The surface that the binder covered on the dihydrofolate reductase domain of soybean (Glycine max) bifunctional dihydrofolate reductase-thymidylate synthase had two characters. One part was basic and polar, set with arginines, a lysine and a glutamine. The other offered a phenylalanine and a pair of prolines, bordered by aspartates. All structures and binding outcomes here came from computation, and none was measured.

The target had this sequence: TYQVVVAATQDWGIGKDGKLPWRLPTDLKFFKEITMKTSEPGKKNAIVMGRKTWESIPLEYRPLSGRLNVVLTRSGSFDIATAENVVICGSMSSALELLAASPYSLSIEKVFVIGGGQIFREALNVPGCEAIHLTEIQSSIECDTFMPPVDFTIFRPWYSSFPKVENNIRYSFTTYVR

The starting design, a minibinder of 83 residues, had this one: SKESERRIEKLKKEMKKELLKYIEKNKGKDLSKYDLYKAFEEFYEEMLEKEEDVDEDFEDDAYDELAALMHKLYKEYRKRRAQ

Computed backbone of the complex, before any changes:
Amino acid sequence: TYQVVVAATQDWGIGKDGKLPWRLPTDLKFFKEITMKTSEPGKKNAIVMGRKTWESIPLEYRPLSGRLNVVLTRSGSFDIATAENVVICGSMSSALELLAASPYSLSIEKVFVIGGGQIFREALNVPGCEAIHLTEIQSSIECDTFMPPVDFTIFRPWYSSFPKVENNIRYSFTTYVR
Amino acid sequence: SKESERRIEKLKKEMKKELLKYIEKNKGKDLSKYDLYKAFEEFYEEMLEKEEDVDEDFEDDAYDELAALMHKLYKEYRKRRAQ
Repeated sequence: TYQVVVAATQDWGIGKDGKLPWRLPTDLKFFKEITMKTSEPGKKNAIVMGRKTWESIPLEYRPLSGRLNVVLTRSGSFDIATAENVVICGSMSSALELLAASPYSLSIEKVFVIGGGQIFREALNVPGCEAIHLTEIQSSIECDTFMPPVDFTIFRPWYSSFPKVENNIRYSFTTYVR
Repeated sequence: SKESERRIEKLKKEMKKELLKYIEKNKGKDLSKYDLYKAFEEFYEEMLEKEEDVDEDFEDDAYDELAALMHKLYKEYRKRRAQ
């Protein structure tokens, strides 16, 4: 199983022109904290992303530190694999199989799926997804890239933060569970 | 590429046609975002099965463009329904 972490507008927008159309330092800190947190000593988490999401991370932050970066691509984008803590898998299913087997089953505690749209299409609203950590952007922000709507007949809120305002953007954190 | 862009524009025209037909067929209902998304997903799968030479880049670009189209159409649907 795995969990999804994503920031989206009320219209389910997640990007514009290949990047986030907002700058929310508190959201970036929250993302880092939730994806890095482990309970067992010596373990770390994995973050699973599509190639476009990998390429959207600024070079100085890529690979995201302290976590196993799993990049989903079927093509010959093997230059990605030259970085430490980076693994390439051809599909969501093969990535989950790899992480469930030795040696990763011994060192990886949690798996987080972080985008983008095609990956969320495969990962969201299916039995493998046990939780969604959604940063709910309540301000109107133009996007050209979207995720599928969450199926609220399956997922219900478990935790919601108080609303925040940062850089003139209103948002809150909600964790949805099945 | 320009050929990929042309192919995607053709898919967008077809998707728009199918989604608008779906909305008209269901004009008696108050469609949710998820309702339109499910119809979109079915049309997308059918359209991609018929496409030749679908590499990863084409598939990703096509999905992003078609999903954005679905969002735009849903927004227009909600505006008209509110009138």

The binder met the target with its second and third helices. From helix 2, Lys33, Tyr34 and Tyr37 gathered around target Pro149, while Glu41, Tyr44 and Glu45 faced target Arg121. Helix 3 presented a run of acidic residues to target Arg51, Lys52 and Arg74, then continued to target Phe146. Each variant was made from, and compared with, the best design so far, which we will call the template.

The first variant, Glu59Asp, was predicted to be tolerated, ranking about level with the template. On helix 3, the glutamate had formed a salt bridge with target Arg74 and a hydrogen bond with target Gln118. Aspartate kept both and added a backbone hydrogen bond to that glutamine, so a shorter acid apparently served equally well. The starting design remained the template.

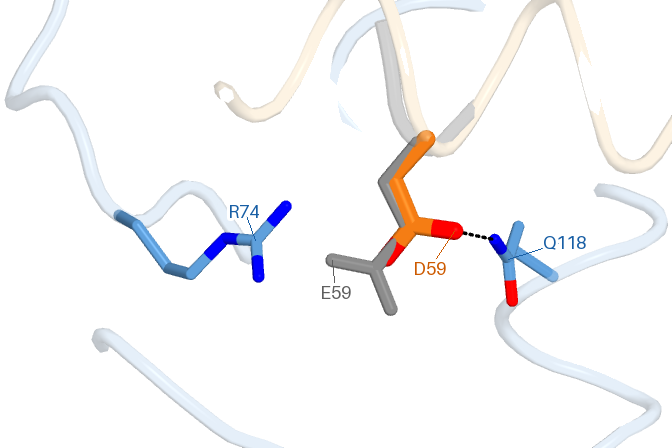
Glu59Asp beside target Arg74 and Gln118, with the old side chain in gray, the new one in orange and target residues in blue. In every panel, a dashed line is a polar contact in that particular model; the text goes by what most predictions agree on, which may be fewer bonds.

With Tyr34Arg, Tyr44Phe, Tyr63Phe and Ala67Asn together, predicted affinity was essentially unchanged. Binder Arg34 gained a salt bridge to target Asp151, Phe63 reached target Pro148, and Asn67 hydrogen-bonded to the backbone of target Phe146. Against this, binder Phe44 lacked the hydroxyl for a hydrogen bond to target Gln118. Gains and losses may have cancelled, and the variant was set aside.

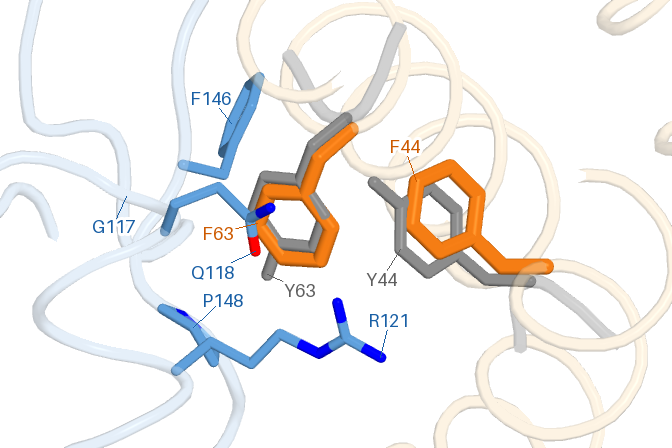
Tyr63Phe and Tyr44Phe among target Gly117, Gln118, Arg121, Phe146 and Pro148.

The variant carrying Tyr44His, Asp60Gln, Asp64Asn and His71Ile was predicted to bind worse. Neutral Asn64 gave up the binder aspartate's salt bridge with target Lys52, settling against target Asp144 and Thr145. Binder His44 only grazed target Arg121, whose salt bridge with binder Glu41 also disappeared. The new Gln60 and Ile71 kept their predecessors' partners. Weaker charge pairing was a plausible cause, although other salt bridges formed and no mutation was isolated.

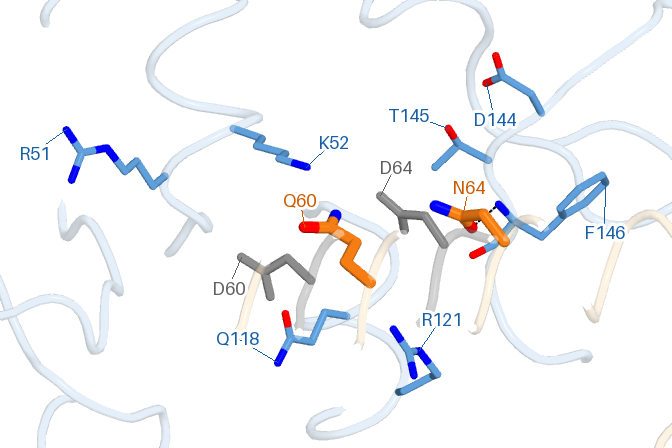
Asp64Asn and Asp60Gln with target residues including Lys52, Asp144, Thr145 and Phe146.

Combining Tyr34Phe, Glu59Ser, Asp60Trp and His71Tyr was predicted to be severely damaging. Binder Ser59 lost the salt bridge to target Arg74, and Phe34 no longer met target Asp151. Where binder Asp60 had rested on target Lys52, the bulky tryptophan lay against target Leu72, Thr73, Gln118 and Ile119. Those new contacts seemingly did not make up for removing acids opposite a basic surface, though the blame could not be apportioned.

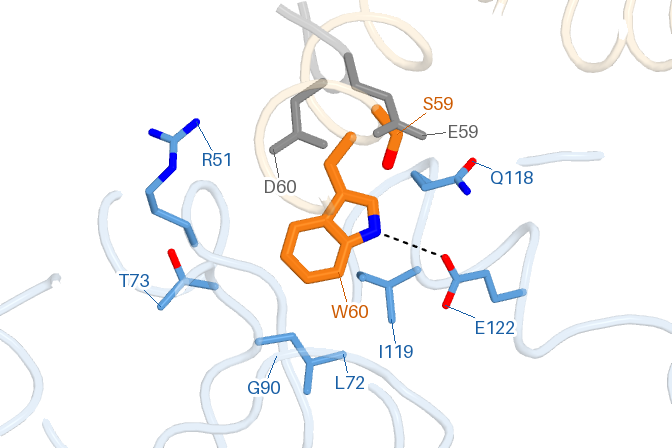
Asp60Trp and Glu59Ser with target residues including Leu72, Thr73, Gln118, Ile119 and Glu122.

With His71Glu alone, predicted affinity fell. This histidine, farther along binder helix 3, had touched target Asp11 and Phe146, and glutamate kept only the phenylalanine contact. A negative charge probably sat poorly near the target aspartate, and a carboxylate offered less to an aromatic neighbor than a ring did.

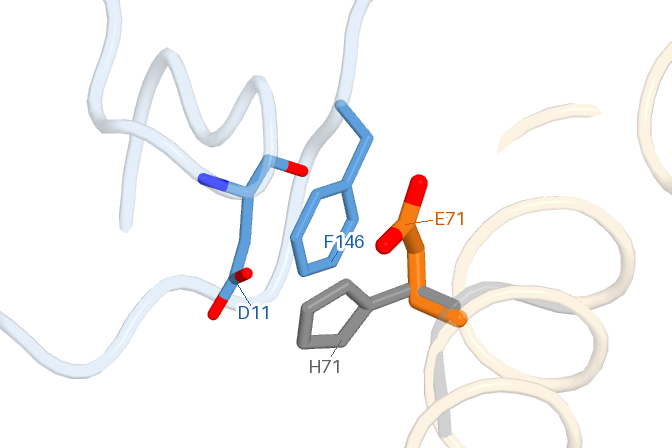
His71Glu beside target Asp11 and Phe146.

Tyr44Trp, on helix 2, was about equal to the template by the score and was not adopted. Tryptophan still leaned on target Arg121 but lost the tyrosine's hydrogen bond to target Gln118. That bond therefore looked dispensable, at least with another large aromatic ring in place.

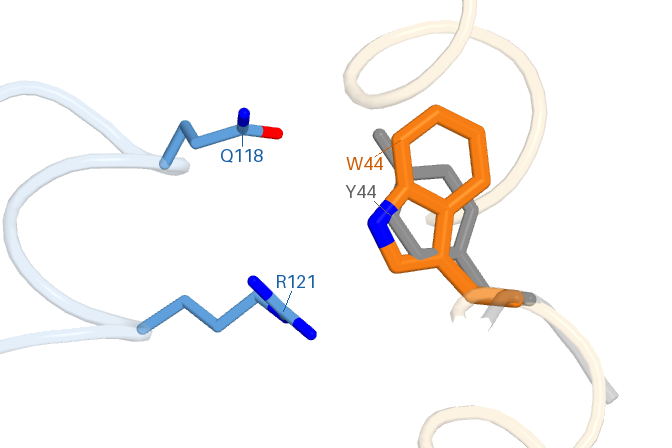
Tyr44Trp beside target Gln118 and Arg121.

The Tyr37Gln variant was predicted to bind far worse. From helix 2, the tyrosine had lain across target Pro148 and Pro149, whereas glutamine reached only the latter. Aromatic faces pair well with proline rings, and a flexible amide was probably a poor substitute. Nearby binder residues picked up contacts on the same target loop without rescuing the design. Because this mutation came alone, we can assign the loss to it.

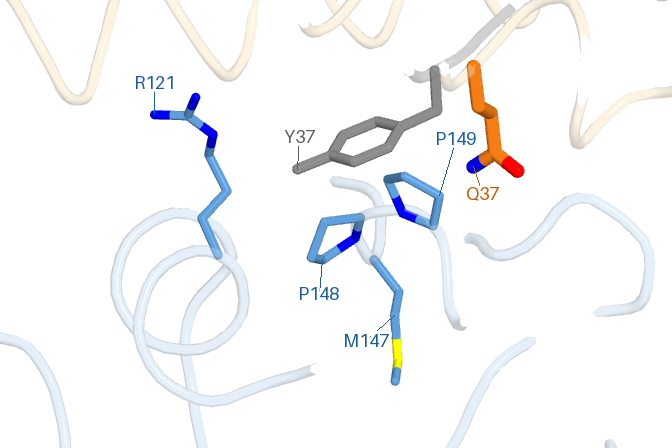
Tyr37Gln with target Arg121, Met147, Pro148 and Pro149.

Tyr37Lys, Glu41Trp, Glu56Thr and Asp57Tyr gave a variant that was greatly inferior by the score. Its placement on the target was too uncertain for new contacts to be read. We can say only what was removed: the binder's ring against the prolines, and acids that had paired with target Arg121 and Arg51. Any of these might have contributed.

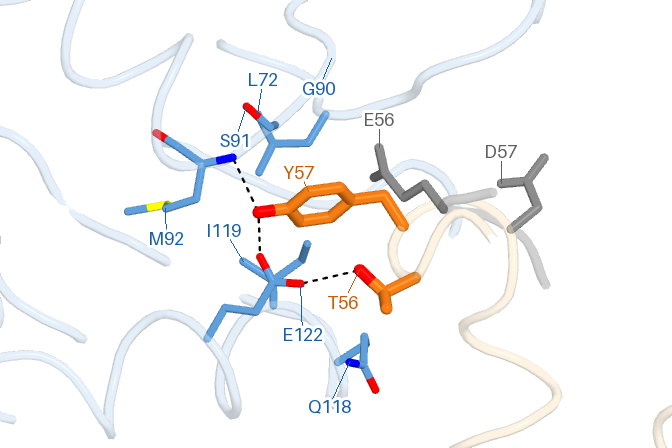
Asp57Tyr and Glu56Thr, with the old binder superimposed on the new pose, near target residues including Leu72, Ser91, Gln118 and Glu122.

The combination of Lys33Leu, Tyr34Arg, Tyr63Phe and Ala67Asn was predicted to be advantageous, and it became the template. Binder Leu33 kept the lysine's contact with target Pro149 and also reached target Asp11. Binder Arg34 added a salt bridge to target Asp151 and a hydrogen bond to the backbone of target Pro149. On helix 3, Asn67 bonded to the backbone of target Phe146, where alanine had offered nothing lasting, and Phe63 stayed against target Gln118 and Arg121.

Compare this with the earlier, level variant that shared three of these mutations. The new one added Lys33Leu and retained binder Tyr44, so the leucine was a candidate for the difference, but it was never tested alone.

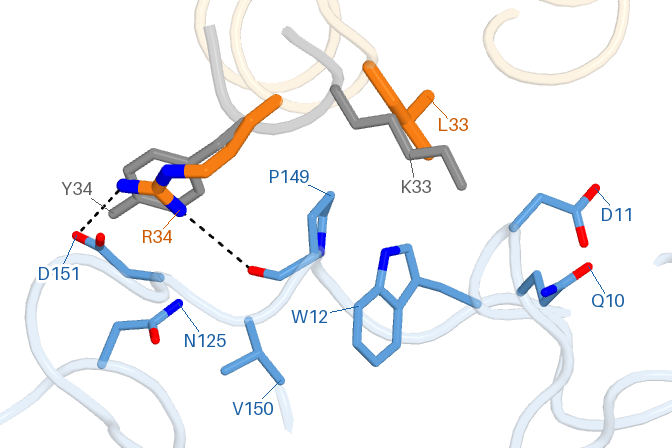
Tyr34Arg and Lys33Leu with target residues including Asp11, Trp12, Pro149 and Asp151.

When Arg34Leu, Glu45Tyr, Phe63Lys and His71Phe were introduced into this template, predicted affinity fell steeply. Binder Leu34 lost the arginine's salt bridge and hydrogen bond. Target Arg121, meanwhile, lost its pairing with binder Glu45 and found the positive charge of binder Lys63 close by. Repulsion on top of lost polar contacts was a reasonable explanation for the group's result.

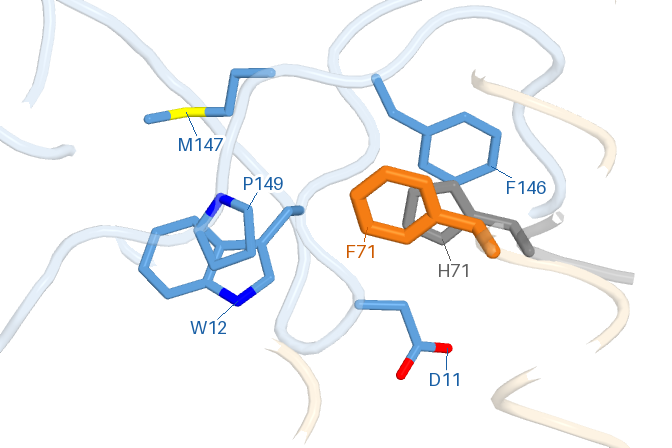
His71Phe with target Asp11, Trp12, Phe146, Met147 and Pro149.

His71Tyr by itself was inferior to the template by the score. Tyrosine kept the histidine's contact with target Phe146, reached target Trp12 and hydrogen-bonded to the backbone of target Met147. Although binder Leu33 parted from target Asp11, the interface looked richer overall, so the contacts did not explain the result.

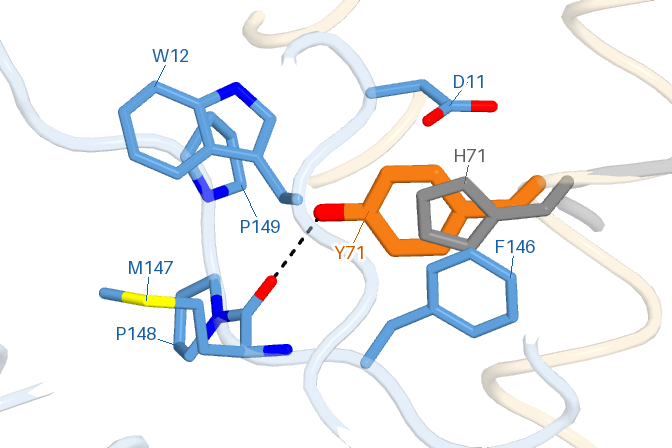
His71Tyr with target residues including Asp11, Trp12, Phe146 and Met147.

A variant with Arg34Asn, Glu59Trp, Ala68Met and His71Phe was predicted to bind much worse. Binder Asn34 met target Asp151 with a hydrogen bond in place of a salt bridge, and Trp59 gave up target Arg74 without finding a stable partner. Binder Met68 and Phe71 both lay against target Phe146. Lost charge pairs may have mattered, as may yet another replacement of the histidine.

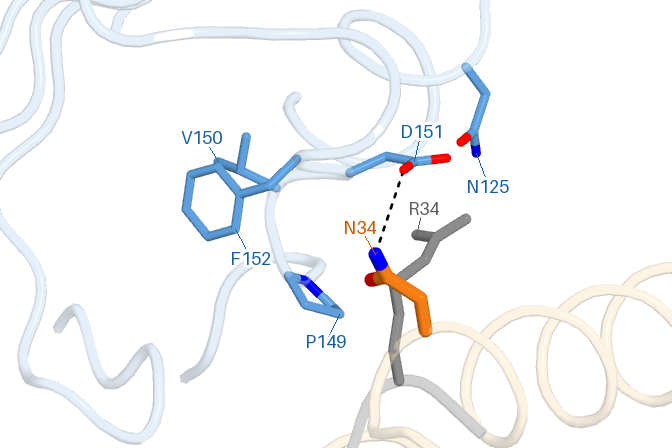
Arg34Asn with target Asn125, Pro149, Val150, Asp151 and Phe152.

Arg34Ile alone was predicted to be tolerated, with no clear change, and the template kept its arginine. Isoleucine still covered target Pro149 and Asp151 but made neither the salt bridge nor the backbone hydrogen bond. This suggested that covering the loop was enough, and it cautioned against blaming the earlier steep falls on the loss of the binder arginine's polar contacts.

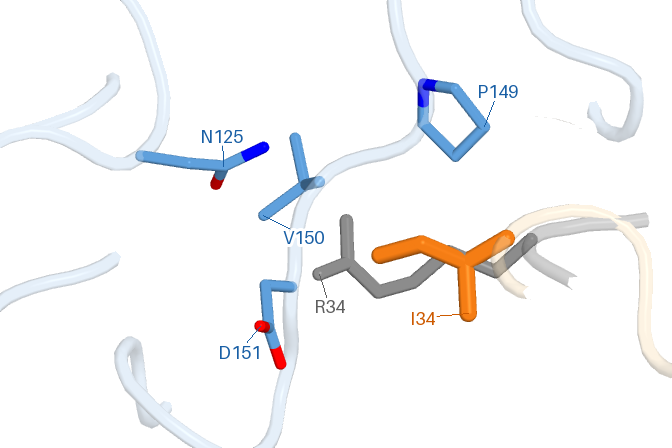
Arg34Ile with target Asn125, Pro149, Val150 and Asp151.

With Tyr44Phe, now on its own, predicted affinity rose slightly, and the mutation was carried forward. In the template, the tyrosine had rested on target Arg121 but no longer bonded to target Gln118. Phenylalanine merely brushed the arginine, while binder Asp60 and Asp64 gained contacts with that glutamine. The small benefit may thus have been indirect, since the ring's own contacts did not account for it.

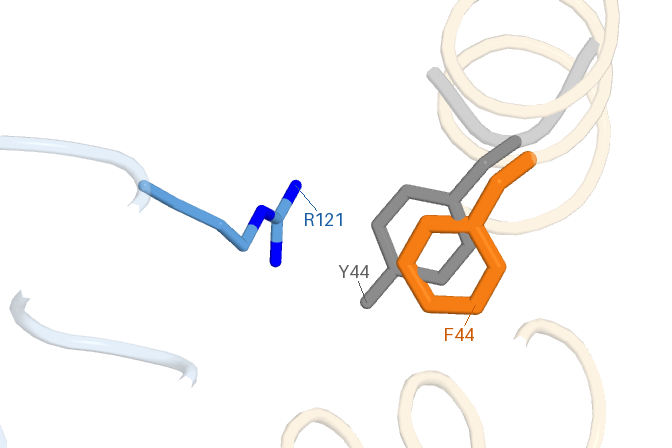
Tyr44Phe beside target Arg121.

Gly28Asp left predicted affinity about where it was, and the template stood. This position lay in a binder loop, where neither glycine nor aspartate made lasting contact with the target. Some contacts shifted elsewhere, but the added charge was presumably too remote to matter.

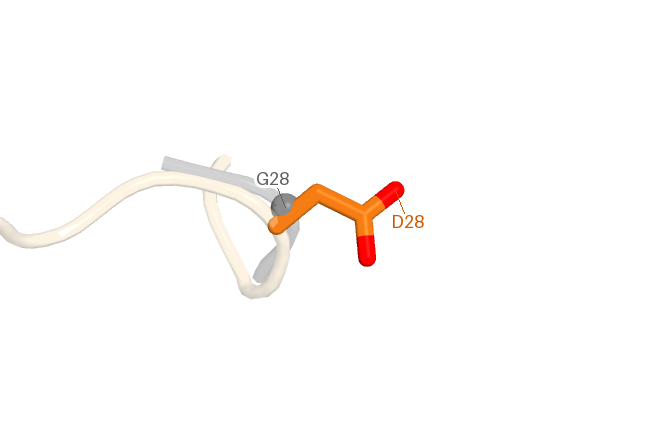
Gly28Asp in the binder, with no target residue near enough to be drawn.

Phe40Trp, Glu42Lys, Glu45Asp and Arg78Lys together were slightly superior by the score, and all four entered the template. Only Asp45 engaged the target, restoring a salt bridge to target Arg121 that binder Glu45 had by then stopped making. The other three had no persistent target contact before or after. The restored pair offered a possible explanation, but effects within the binder's own helices could not be excluded.

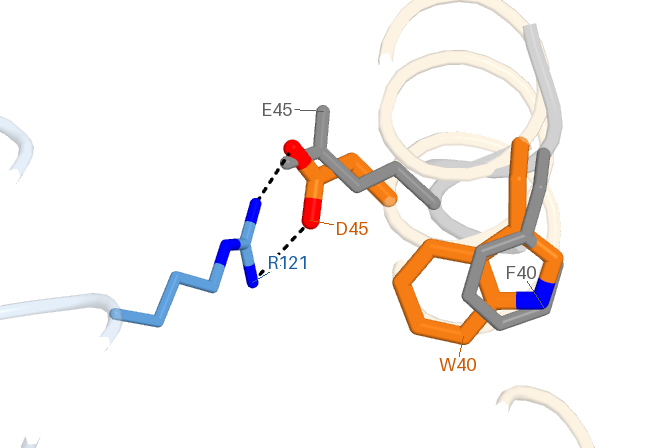
Glu45Asp and Phe40Trp with target Arg121.

That variant was the best overall, predicted to bind far better than the starting design and with a confidently modelled interface. It carried Lys33Leu, Tyr34Arg, Phe40Trp, Glu42Lys, Tyr44Phe, Glu45Asp, Tyr63Phe, Ala67Asn and Arg78Lys.

Its sequence was: SKESERRIEKLKKEMKKELLKYIEKNKGKDLSLRDLYKAWEKFFDEMLEKEEDVDEDFEDDAFDELNALMHKLYKEYKKRRAQ

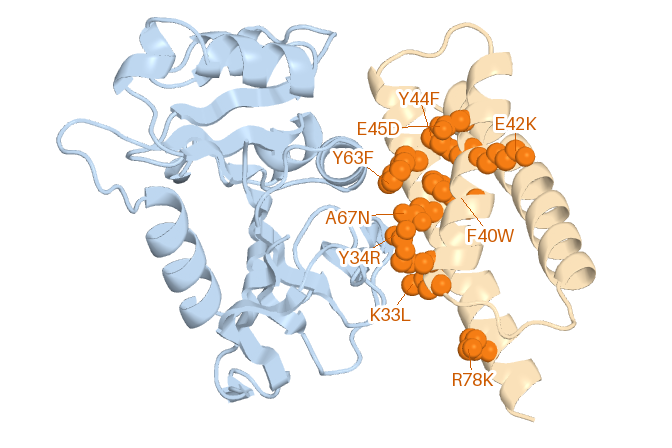
The whole final complex, with the target in pale blue, the binder in pale orange and side chains that differ from the start as orange spheres.

So what did this target want from a binder? At target Pro148 and Pro149, the predictions favored an aromatic ring, binder Tyr37, whose replacement was the costliest single mutation. Beside it, binder position 34 accepted arginine or isoleucine. Binder Leu33 on the proline loop, Phe63 against target Gln118 and Arg121, and Asn67 at the backbone of target Phe146 were favored as part of a group. Near that target phenylalanine, the predictions preferred histidine at binder position 71 to glutamate or tyrosine. Binder position 44 accommodated large aromatic rings, with a slight edge for phenylalanine.

Across the basic surface, the predictions favored designs that kept their acids: binder Glu41 and Asp45 for target Arg121, Glu56 and Asp57 for target Arg51, glutamate or aspartate at 59 for target Arg74, and Asp61 and Asp64 for target Lys52. Trading interface acids for neutral or bulky residues, or placing a lysine beside target Arg121, looked best avoided, though that evidence came from combined mutations. The favored binder paired charge with the basic patch and kept its rings against the prolines and the phenylalanine.